User: The target is a DUF6922 domain-containing protein from the unclassified Parcubacteria group.

Target sequence: MNPPLFRPELFWDVDVSKMDYEKSAKFIIGRVFDFGDVEDIKSATQYYGIHQLKTTAMKHVFASPKHLNFWSTILDIPLSQLSCTRKPSPPLPALFSMS

Starting nanobody, numbered sequentially rather than by an antibody scheme: QVQLVESGGGSVQAGGSLRLSCAASGSSFSTYAVAWFRQAPGKGREGVAVIDGRTYYRDAVKGRFTISQDNAKNTLYLQMNSLKPEDTAMYYCAAARTDYLFAFKNLFSGKGYWGQGTQVTVSS

In silico complex, binder last:
């Protein structure tokens, strides 16, 4: 069995035995956006490439304002083109207000 | 520092319901990723439900359990419906700071803040 490309706890809530890096790309990249550590981010960038990460991010609803700000910076995507969860806490710190 | 105290555990028959509570003191939950974990005797600790911007559930509990938080009361809840004998475990409340991206890693590596647990026993 090959070492996993990503930390196994990234997928604690699903059956990973049937996951395919190509077929499940949107799901995997979304998990890296929300839960990835530094090594997961590196692995996703290397495997999928920056273009696919950008495309996926444009359709992803990010977990928190902190995640939104980080990925906006890393992927060079304007904050106005990204979405965050609808939870009551602010989507971003005060200097990045989206509403 | 945040301190966490669980309550609401107990014994129920299969099909029953329980609501677990986790009272936080020392700091507001609003700056933390929060979660319920559980551990059955002789087994490893496993995630049950997480709030970190969204809610996430272990597949075995989806549709039966609901995690929620009340920031005004600084309390985390787990509503457990349609309980099964395999849900029998010690349930732990956990929290990790979200001021860095890696709150999730801290929760699942056993870092962060943990309560002492509350026992849930489901008889057939």
């Amino acid at each position: 069995m090959n070492p996993p490309l990503f930390r196994p706890e990234l997928f604690w809530d699903v059956d990973v035995s049937k996951m395919d890096y190509e077929k499940s790309a949107k799901f995997i990249i979304g998990r890296v956006f929300d839960f990835g550590d530094v090594e997961d981010i590196k692995s996703a960038t290397q495997y999928y490439g920056i273009h696919q990460l950008k495309t996926t991010a444009m359709k992803h609803v990010f977990a928190s304002p902190k995640h939104l700000n980080f990925w906006s910076t890393i992927l060079d995507i304007p904050l106005s083109q990204l979405s965050c969860t609808r939870k009551p806490s602010p989507p971003l710190p005060a200097l990045f207000s989206m509403s | 520092q945040v301190q966490l105290v669980e309550s609401g555990g107990g014994s129920v028959q299969a099909g029953g319901s329980l609501r677990l509570s986790c009272a936080a003191s020392g700091s507001s939950f609003s700056t933390y990723a929060v979660a319920w974990f559980r551990q059955a005797p002789g087994k490893g600790r496993e995630g049950v439900a997480v709030i970190d911007g969204r809610t996430y559930y272990r597949d075995a509990v989806k549709g039966r359990f609901t995690i929620s938080q009340d920031n005004a009361k600084n309390t985390l809840y787990l509503q457990m419906n349609s309980l099964k004998p395999e849900d029998t475990a010690m349930y732990y409340c956990a929290a990790a700071r979200t001021d860095y991206l890696f709150a999730f890693k801290n929760l699942f590596s056993g870092k962060g803040y943990w309560g002492q647990g509350t026992q849930v026993t489901v008889s057939s």

Model: All structures and binding effects here come from computational prediction, not laboratory measurement.

User: The binder's Tyr56, in CDR2, rests against the target's Trp12 and Phe35. Does binding survive Y56W intact?

Model: No, it is predicted to weaken sharply, and no reliable pose emerges. The larger indole may not fit beside those two target rings.

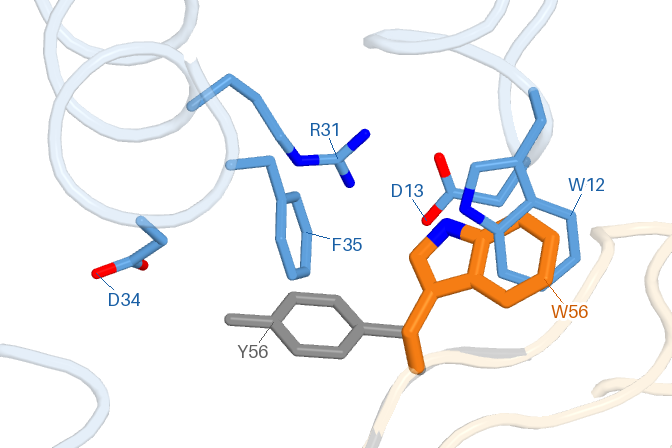
Y56W laid onto the earlier pose near Trp12 and Phe35, with the old side chain gray, the new one orange and target residues blue. In every panel, a dashed line is a polar contact in that particular model; the description keeps to bonds found in a majority of the models.

User: In CDR3, Asp99 and Tyr100 graze the target's Lys66, Phe104 contacts its Glu9, Leu10, Trp12 and Phe35, and Phe108 its Glu9 and Trp12. Is D99S/Y100S/F104I/F108Y an upgrade or a downgrade?

Model: A large predicted downgrade, without a credible pose. Disturbed packing around the target's Trp12 is plausible, but no single replacement can be blamed.

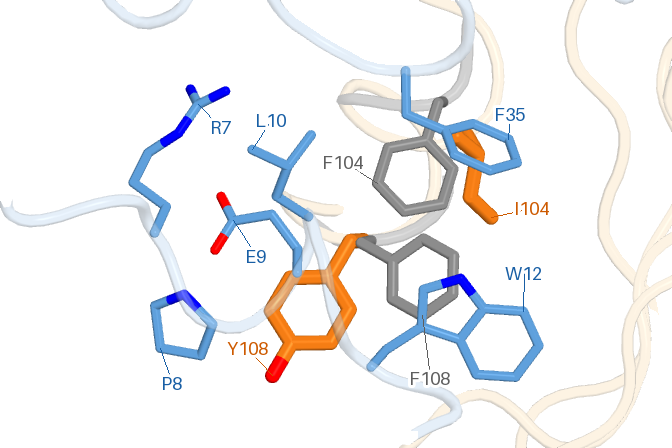
F104I/F108Y near the target's Glu9, Leu10, Trp12 and Phe35.

User: What does Y57M/T98S/L101P/F104M do to binding? Tyr57 brushes the target's Trp12 and Asp13, Thr98 brushes Lys66, Leu101 meets Phe70, and Phe104 covers the patch around Phe35.

Model: It strengthens predicted binding, so this variant becomes the incumbent. Met57 and Pro101 keep their predecessors' partners, while Met104 retains only Phe35. Ser98 makes a backbone hydrogen bond with the target's Lys66. Elsewhere, the binder's Arg58 trades packing on Trp12 for a bond to its backbone, Asp59 pairs backbones with Asp13, and Lys105 forms a salt bridge with Asp37. These polar links may explain the gain, which belongs to the replacements collectively.

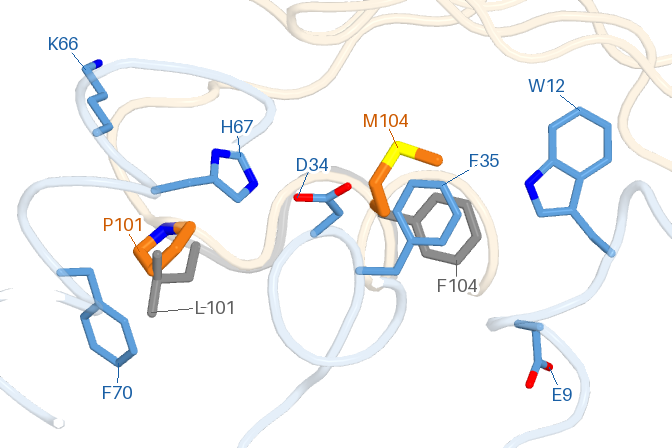
F104M/L101P near the target's Phe35 and Phe70.

User: Gly53 in CDR2 has a backbone hydrogen bond with the target's Thr85. If the incumbent acquires G53D, which way does binding move?

Model: Probably nowhere; the prediction stays flat. Asp53 contacts the target's Ala63, hydrogen-bonds to Ser64 and forms salt bridges with Lys66 and Arg86. The cost of shedding water may offset these links. Glycine stays.

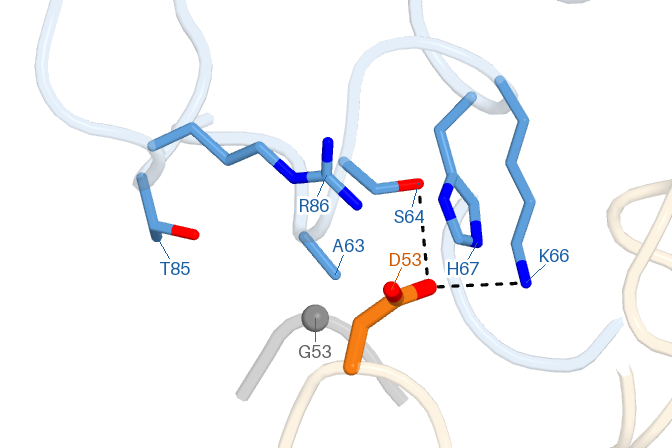
G53D near the target's Ala63, Ser64, Lys66 and Arg86.

User: The incumbent's Asp99 forms a salt bridge with the target's Lys66. In which direction does D99V push binding?

Model: Nowhere notable, by prediction. Val99 finds no lasting partner, suggesting the bridge contributes little. The incumbent stands.

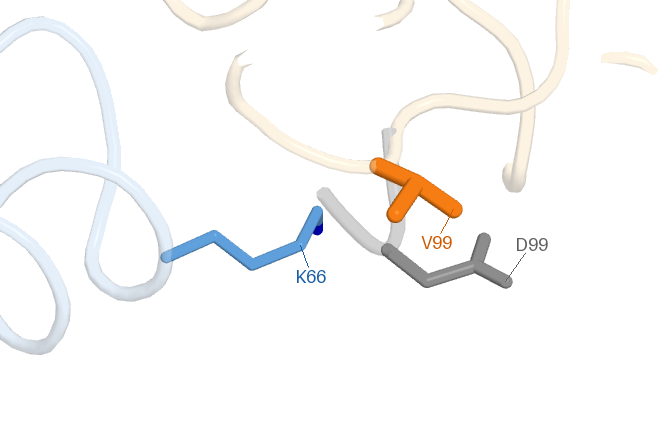
D99V beside the target's Lys66.

User: Gly53 bonds to the target's Thr85, while Tyr56 contacts Trp12 and Phe35 and now hydrogen-bonds to Asp34. Does G53S/Y56S enhance affinity?

Model: No, predicted affinity is diminished. Ser53 meets the target's Ala63, and Ser56 keeps only Trp12. The pose moves, breaking the binder's Ser98 and Lys105 links. Serine probably cannot fill the space tyrosine leaves, though either replacement could contribute.

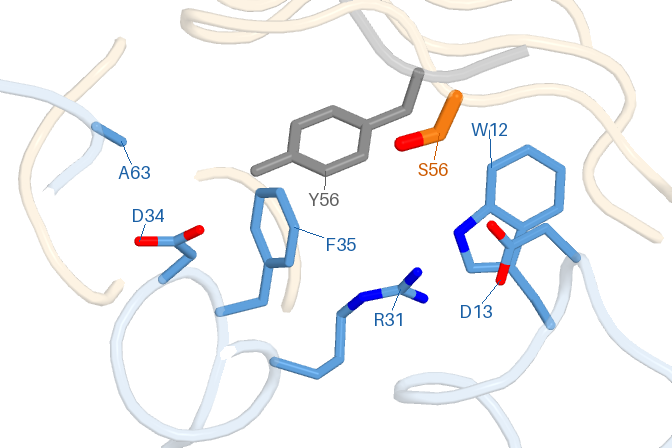
Y56S near the target's Trp12, Asp34 and Phe35.

User: Met57 skims the target's Trp12 and Asp13, and Phe108 lies against Glu9 and Trp12. Does binding survive M57Y/F108P intact?

Model: No, predicted binding collapses, leaving no trustworthy pose. Since the starting design docks with Tyr57, suspicion falls on proline, which removes an aromatic ring and constrains the backbone.

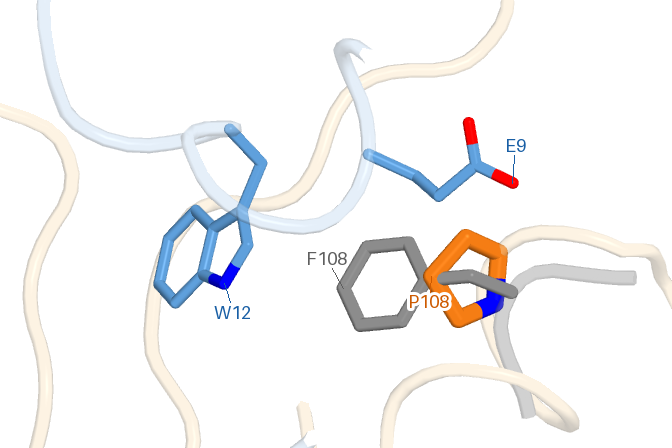
F108P near the target's Glu9 and Trp12.

User: Ser30 in CDR1 has no persistent target contact. Is S30E an upgrade or a downgrade?

Model: Neither; a predicted sideways move, and it is not kept. Glu30 also lacks a stable partner, so its charge probably matters little.

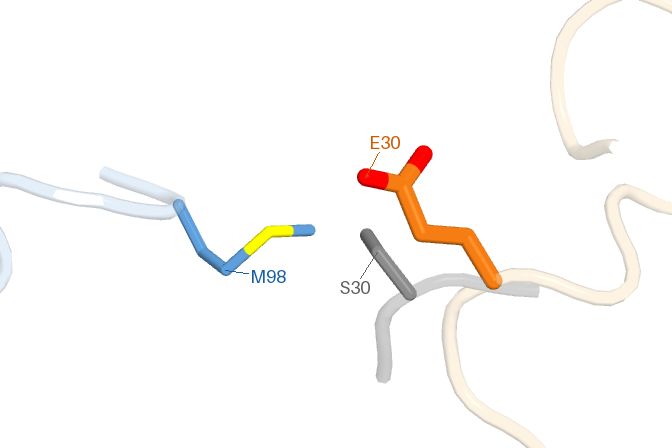
S30E with the target's Met98.

User: Asp52 in CDR2 grazes the target's Ala63 and His67, and Phe108 contacts Glu9 and Trp12. What does D52N/F108V do?

Model: Nothing notable; predicted binding holds steady, and the incumbent remains. Asn52 grazes only Ala63, and Val108 keeps only Glu9. The binder's Phe102 gains the target's Val38, but Ser98 loses its bond and Lys105 approaches the like-charged Arg7. Position 108 apparently need not be aromatic here.

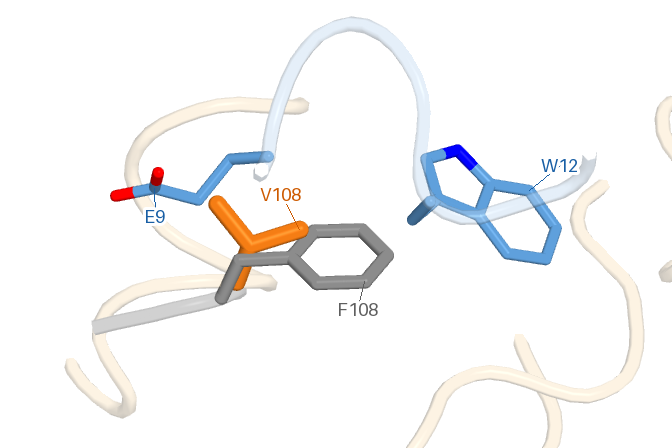
F108V near the target's Glu9 and Trp12.

User: Arg54 forms a salt bridge with the target's Asp34 and bonds to Val61's backbone. Phe102 covers its Gly36, Asp37, Ile41 and Phe70. With R54H/F102Y, where would binding move?

Model: Probably nowhere; it is modelled as flat, so neither is kept. His54 hydrogen-bonds to both of arginine's partners and packs against the target's Val61 and Ala63, while Tyr102 merely brushes Val38. A gain at one site may mask a loss at the other.

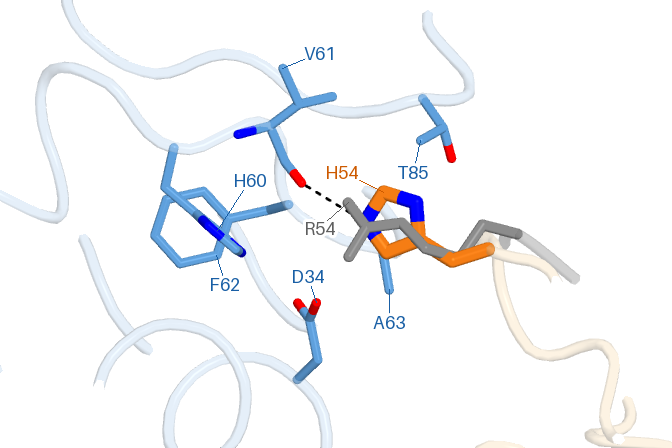
R54H near the target's Asp34, Val61 and Ala63.

User: Asp52 only lightly touches the target's Ala63 and His67. In which direction does D52F push binding?

Model: Strongly upward in the prediction, making this the incumbent. Phe52 nestles against the target's Asp34, Ala63 and His67. The ring likely fills space that aspartate and asparagine leave empty, and it removes a negative charge near Asp34. The pose shifts: the binder's Arg58 swaps its bond for packing on Trp12, Asp99 leans on Lys66, and Arg54 leaves Asp34 and Val61 to sit near the target's positive Arg31.

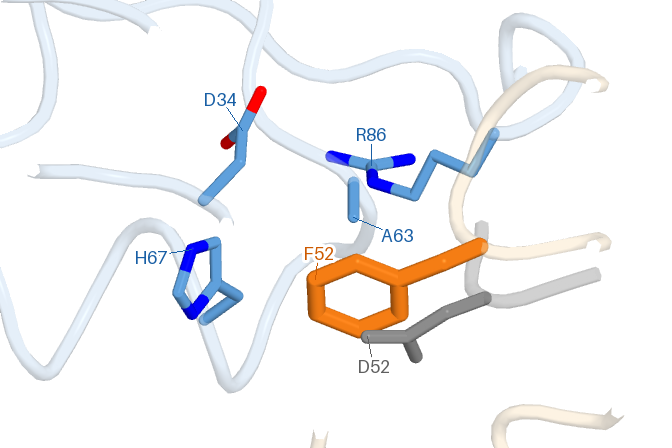
D52F near the target's Asp34, Ala63 and His67.

User: Gly53 now just skims the target's Ala63 and Thr85. Does G53R enhance affinity?

Model: No, predicted affinity is greatly diminished. Arg53 gains a salt bridge with the target's Asp34, a bond to Val61's backbone and contact with Ala63, but the binder moves. Its Phe52 loses His67, Tyr56 and Asp59 lose hydrogen bonds, and Arg97 nears the like-charged Lys66. Accommodating arginine seems to cost more than its contacts return.

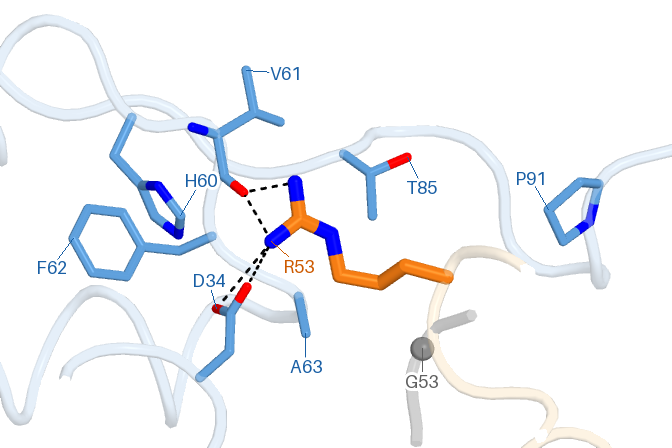
G53R near the target's Asp34, Val61 and Ala63.

User: Phe102 now rests on the target's Asp37, Val38, Ile41 and Phe70. Does binding survive F102Y alone?

Model: No, it is predicted to weaken. Tyr102 loses Ile41 and Phe70, perhaps because its hydroxyl suits that nonpolar patch poorly. The pose changes, and Phe52 leaves the target's Asp34 and Ala63, although Arg54 regains its earlier partners.

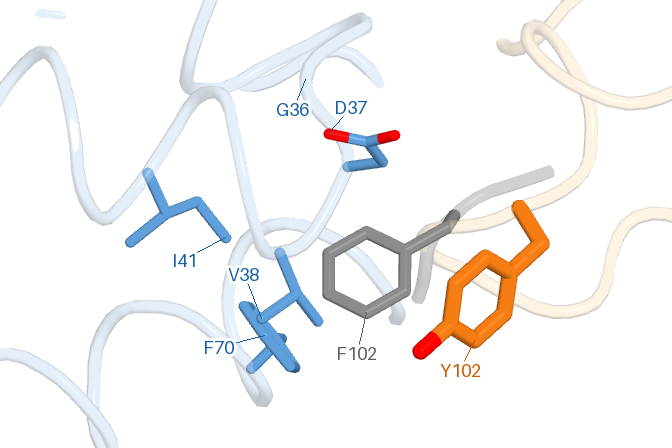
F102Y near the target's Asp37, Val38, Ile41 and Phe70.

User: Tyr56 contacts the target's Trp12, Arg31, Asp34 and Phe35; Arg58 meets Trp12; Phe102 covers the Ile41 patch; and Met104 touches Asp34 and Phe35. Is Y56H/R58Y/F102I/M104L an upgrade or a downgrade?

Model: A steep predicted downgrade, with no dependable pose. Reshaping so much packing together may spoil the fit, but the individual effects are unknown.

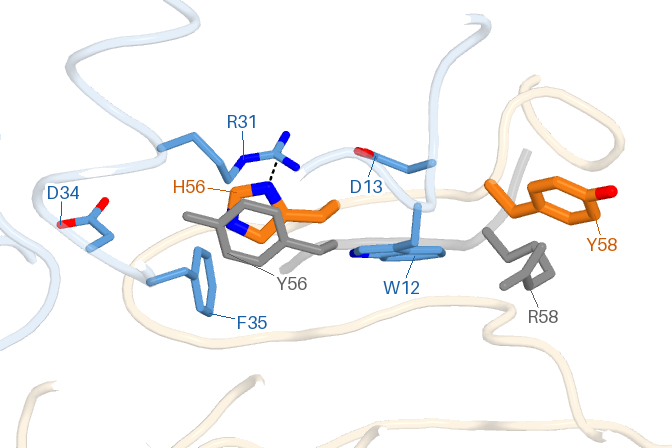
Y56H/R58Y near the target's Trp12, Asp34 and Phe35.

User: What does G53N/Y56W do, given Gly53's light touch on the target's Ala63 and Thr85, and Tyr56's ring contacts and bond to Asp34?

Model: It greatly weakens predicted binding. Asn53 contacts the target's Ala63 and bonds to its backbone. Trp56 keeps Trp12 and Phe35 but loses Arg31 and Asp34. The binder's Phe52 also loses Asp34, and Asp99 its salt bridge. This fits tryptophan's earlier failure, though asparagine may share responsibility.

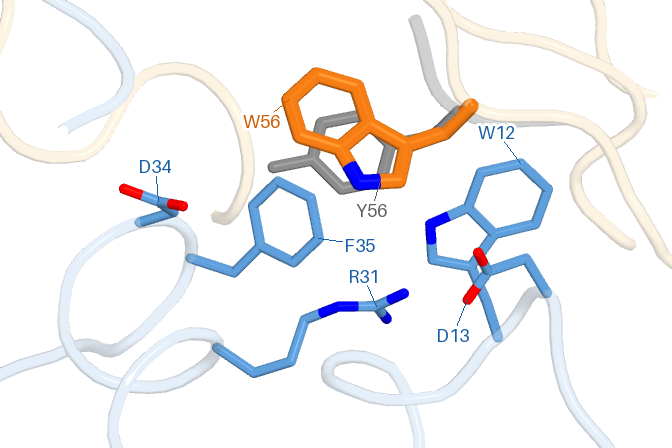
Y56W near the target's Trp12, Arg31, Asp34 and Phe35.

User: Gly53 skims the target's Ala63 and Thr85, Arg58 meets Trp12, Asp59 pairs backbones with Asp13, and Asp99 bridges to Lys66. If the incumbent acquires G53D/R58K/D59E/D99S, where does binding go?

Model: Far downward, the prediction says. Lys58 and Glu59 preserve their contacts, Asp53 meets Ala63, and Ser99 has no steady partner. In a shifted pose, the binder's Arg54 regains Asp34 and Tyr100 reaches His67, but Phe52 loses all three partners, the likeliest cost. Asp53, harmless earlier, may be less compatible with Phe52, though it is not isolated here.

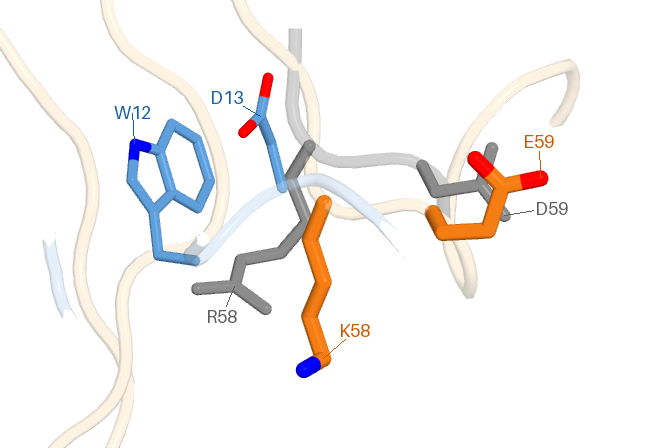
R58K/D59E near the target's Trp12 and Asp13.

User: With Gly53 near the target's Ala63 and Thr85, and Arg58 against Trp12, in which direction does G53V/R58Q push binding?

Model: Sharply downward in the prediction, with no convincing pose. Branched valine may strain the loop, or glutamine may cover Trp12 less well.

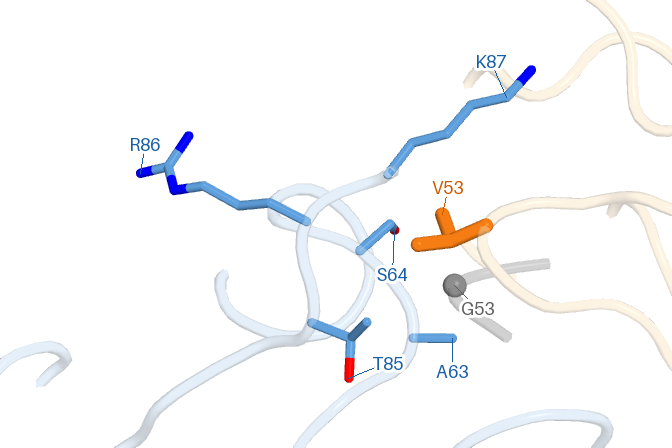
G53V near the target's Ala63, Ser64 and Thr85.

User: Arg54 sits near the target's like-charged Arg31, and Pro101 rests on Phe70. Does R54K/P101L enhance affinity?

Model: Yes, predicted affinity is enhanced, and this becomes the incumbent. Lys54 has no lasting contact, while Leu101 packs against the target's His67 and Phe70 and makes a backbone hydrogen bond with His67. The binder's Ser98 bonds to Ser64 and Phe102 gains Gly36, although Tyr56 loses its Asp34 bond and Asp99 leaves Lys66. Reduced repulsion and a restored backbone NH could both help.

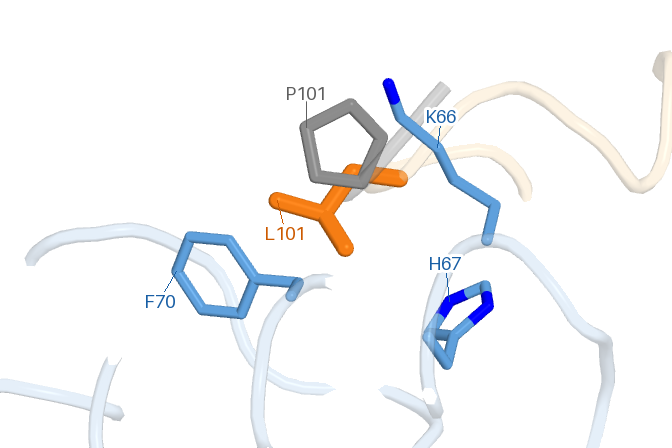
P101L near the target's His67 and Phe70.

User: Which design is best overall, and what does this target want?

Model: That last variant, predicted to bind far better than the start, with a confidently modelled interface. It carries D52F/R54K/Y57M/T98S/F104M, with position 101 back to leucine.

Final sequence: QVQLVESGGGSVQAGGSLRLSCAASGSSFSTYAVAWFRQAPGKGREGVAVIFGKTYMRDAVKGRFTISQDNAKNTLYLQMNSLKPEDTAMYYCAAARSDYLFAMKNLFSGKGYWGQGTQVTVSS

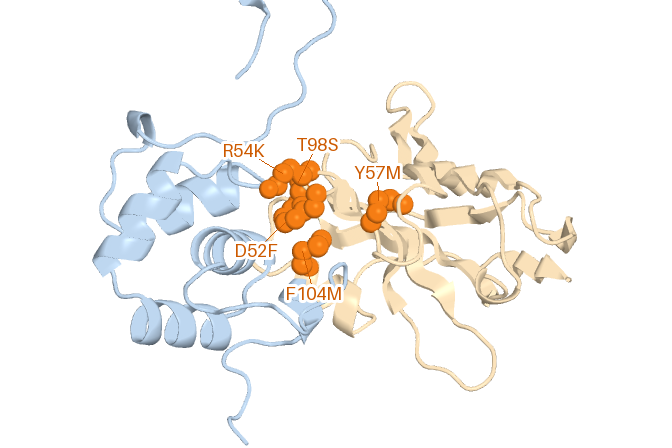
The final complex, with the target pale blue, the binder pale orange and side chains differing from the start as orange spheres.

The predictions favor close packing, above all the binder's Phe52 against the target's Asp34, Ala63 and His67. Around the target's Trp12 and Phe35, they favor keeping Val50, Tyr56, Arg58, Met104 and Phe108, although valine at 108 is tolerated in one pairing. They also favor nonpolar Leu101 against His67 and Phe70, and Phe102 along Gly36 to Val38. Polar support comes from the binder's Lys105 bridging to Asp37 and from backbone bonds linking Asp59 to Asp13 and Ser98 to Ser64.

They disfavor tryptophan at binder position 56, tyrosine at 102, arginine at 53 and probably proline at 108. Glycine is the safest choice beside Phe52, and extra salt bridges offer little predicted benefit, especially when that ring's packing is lost.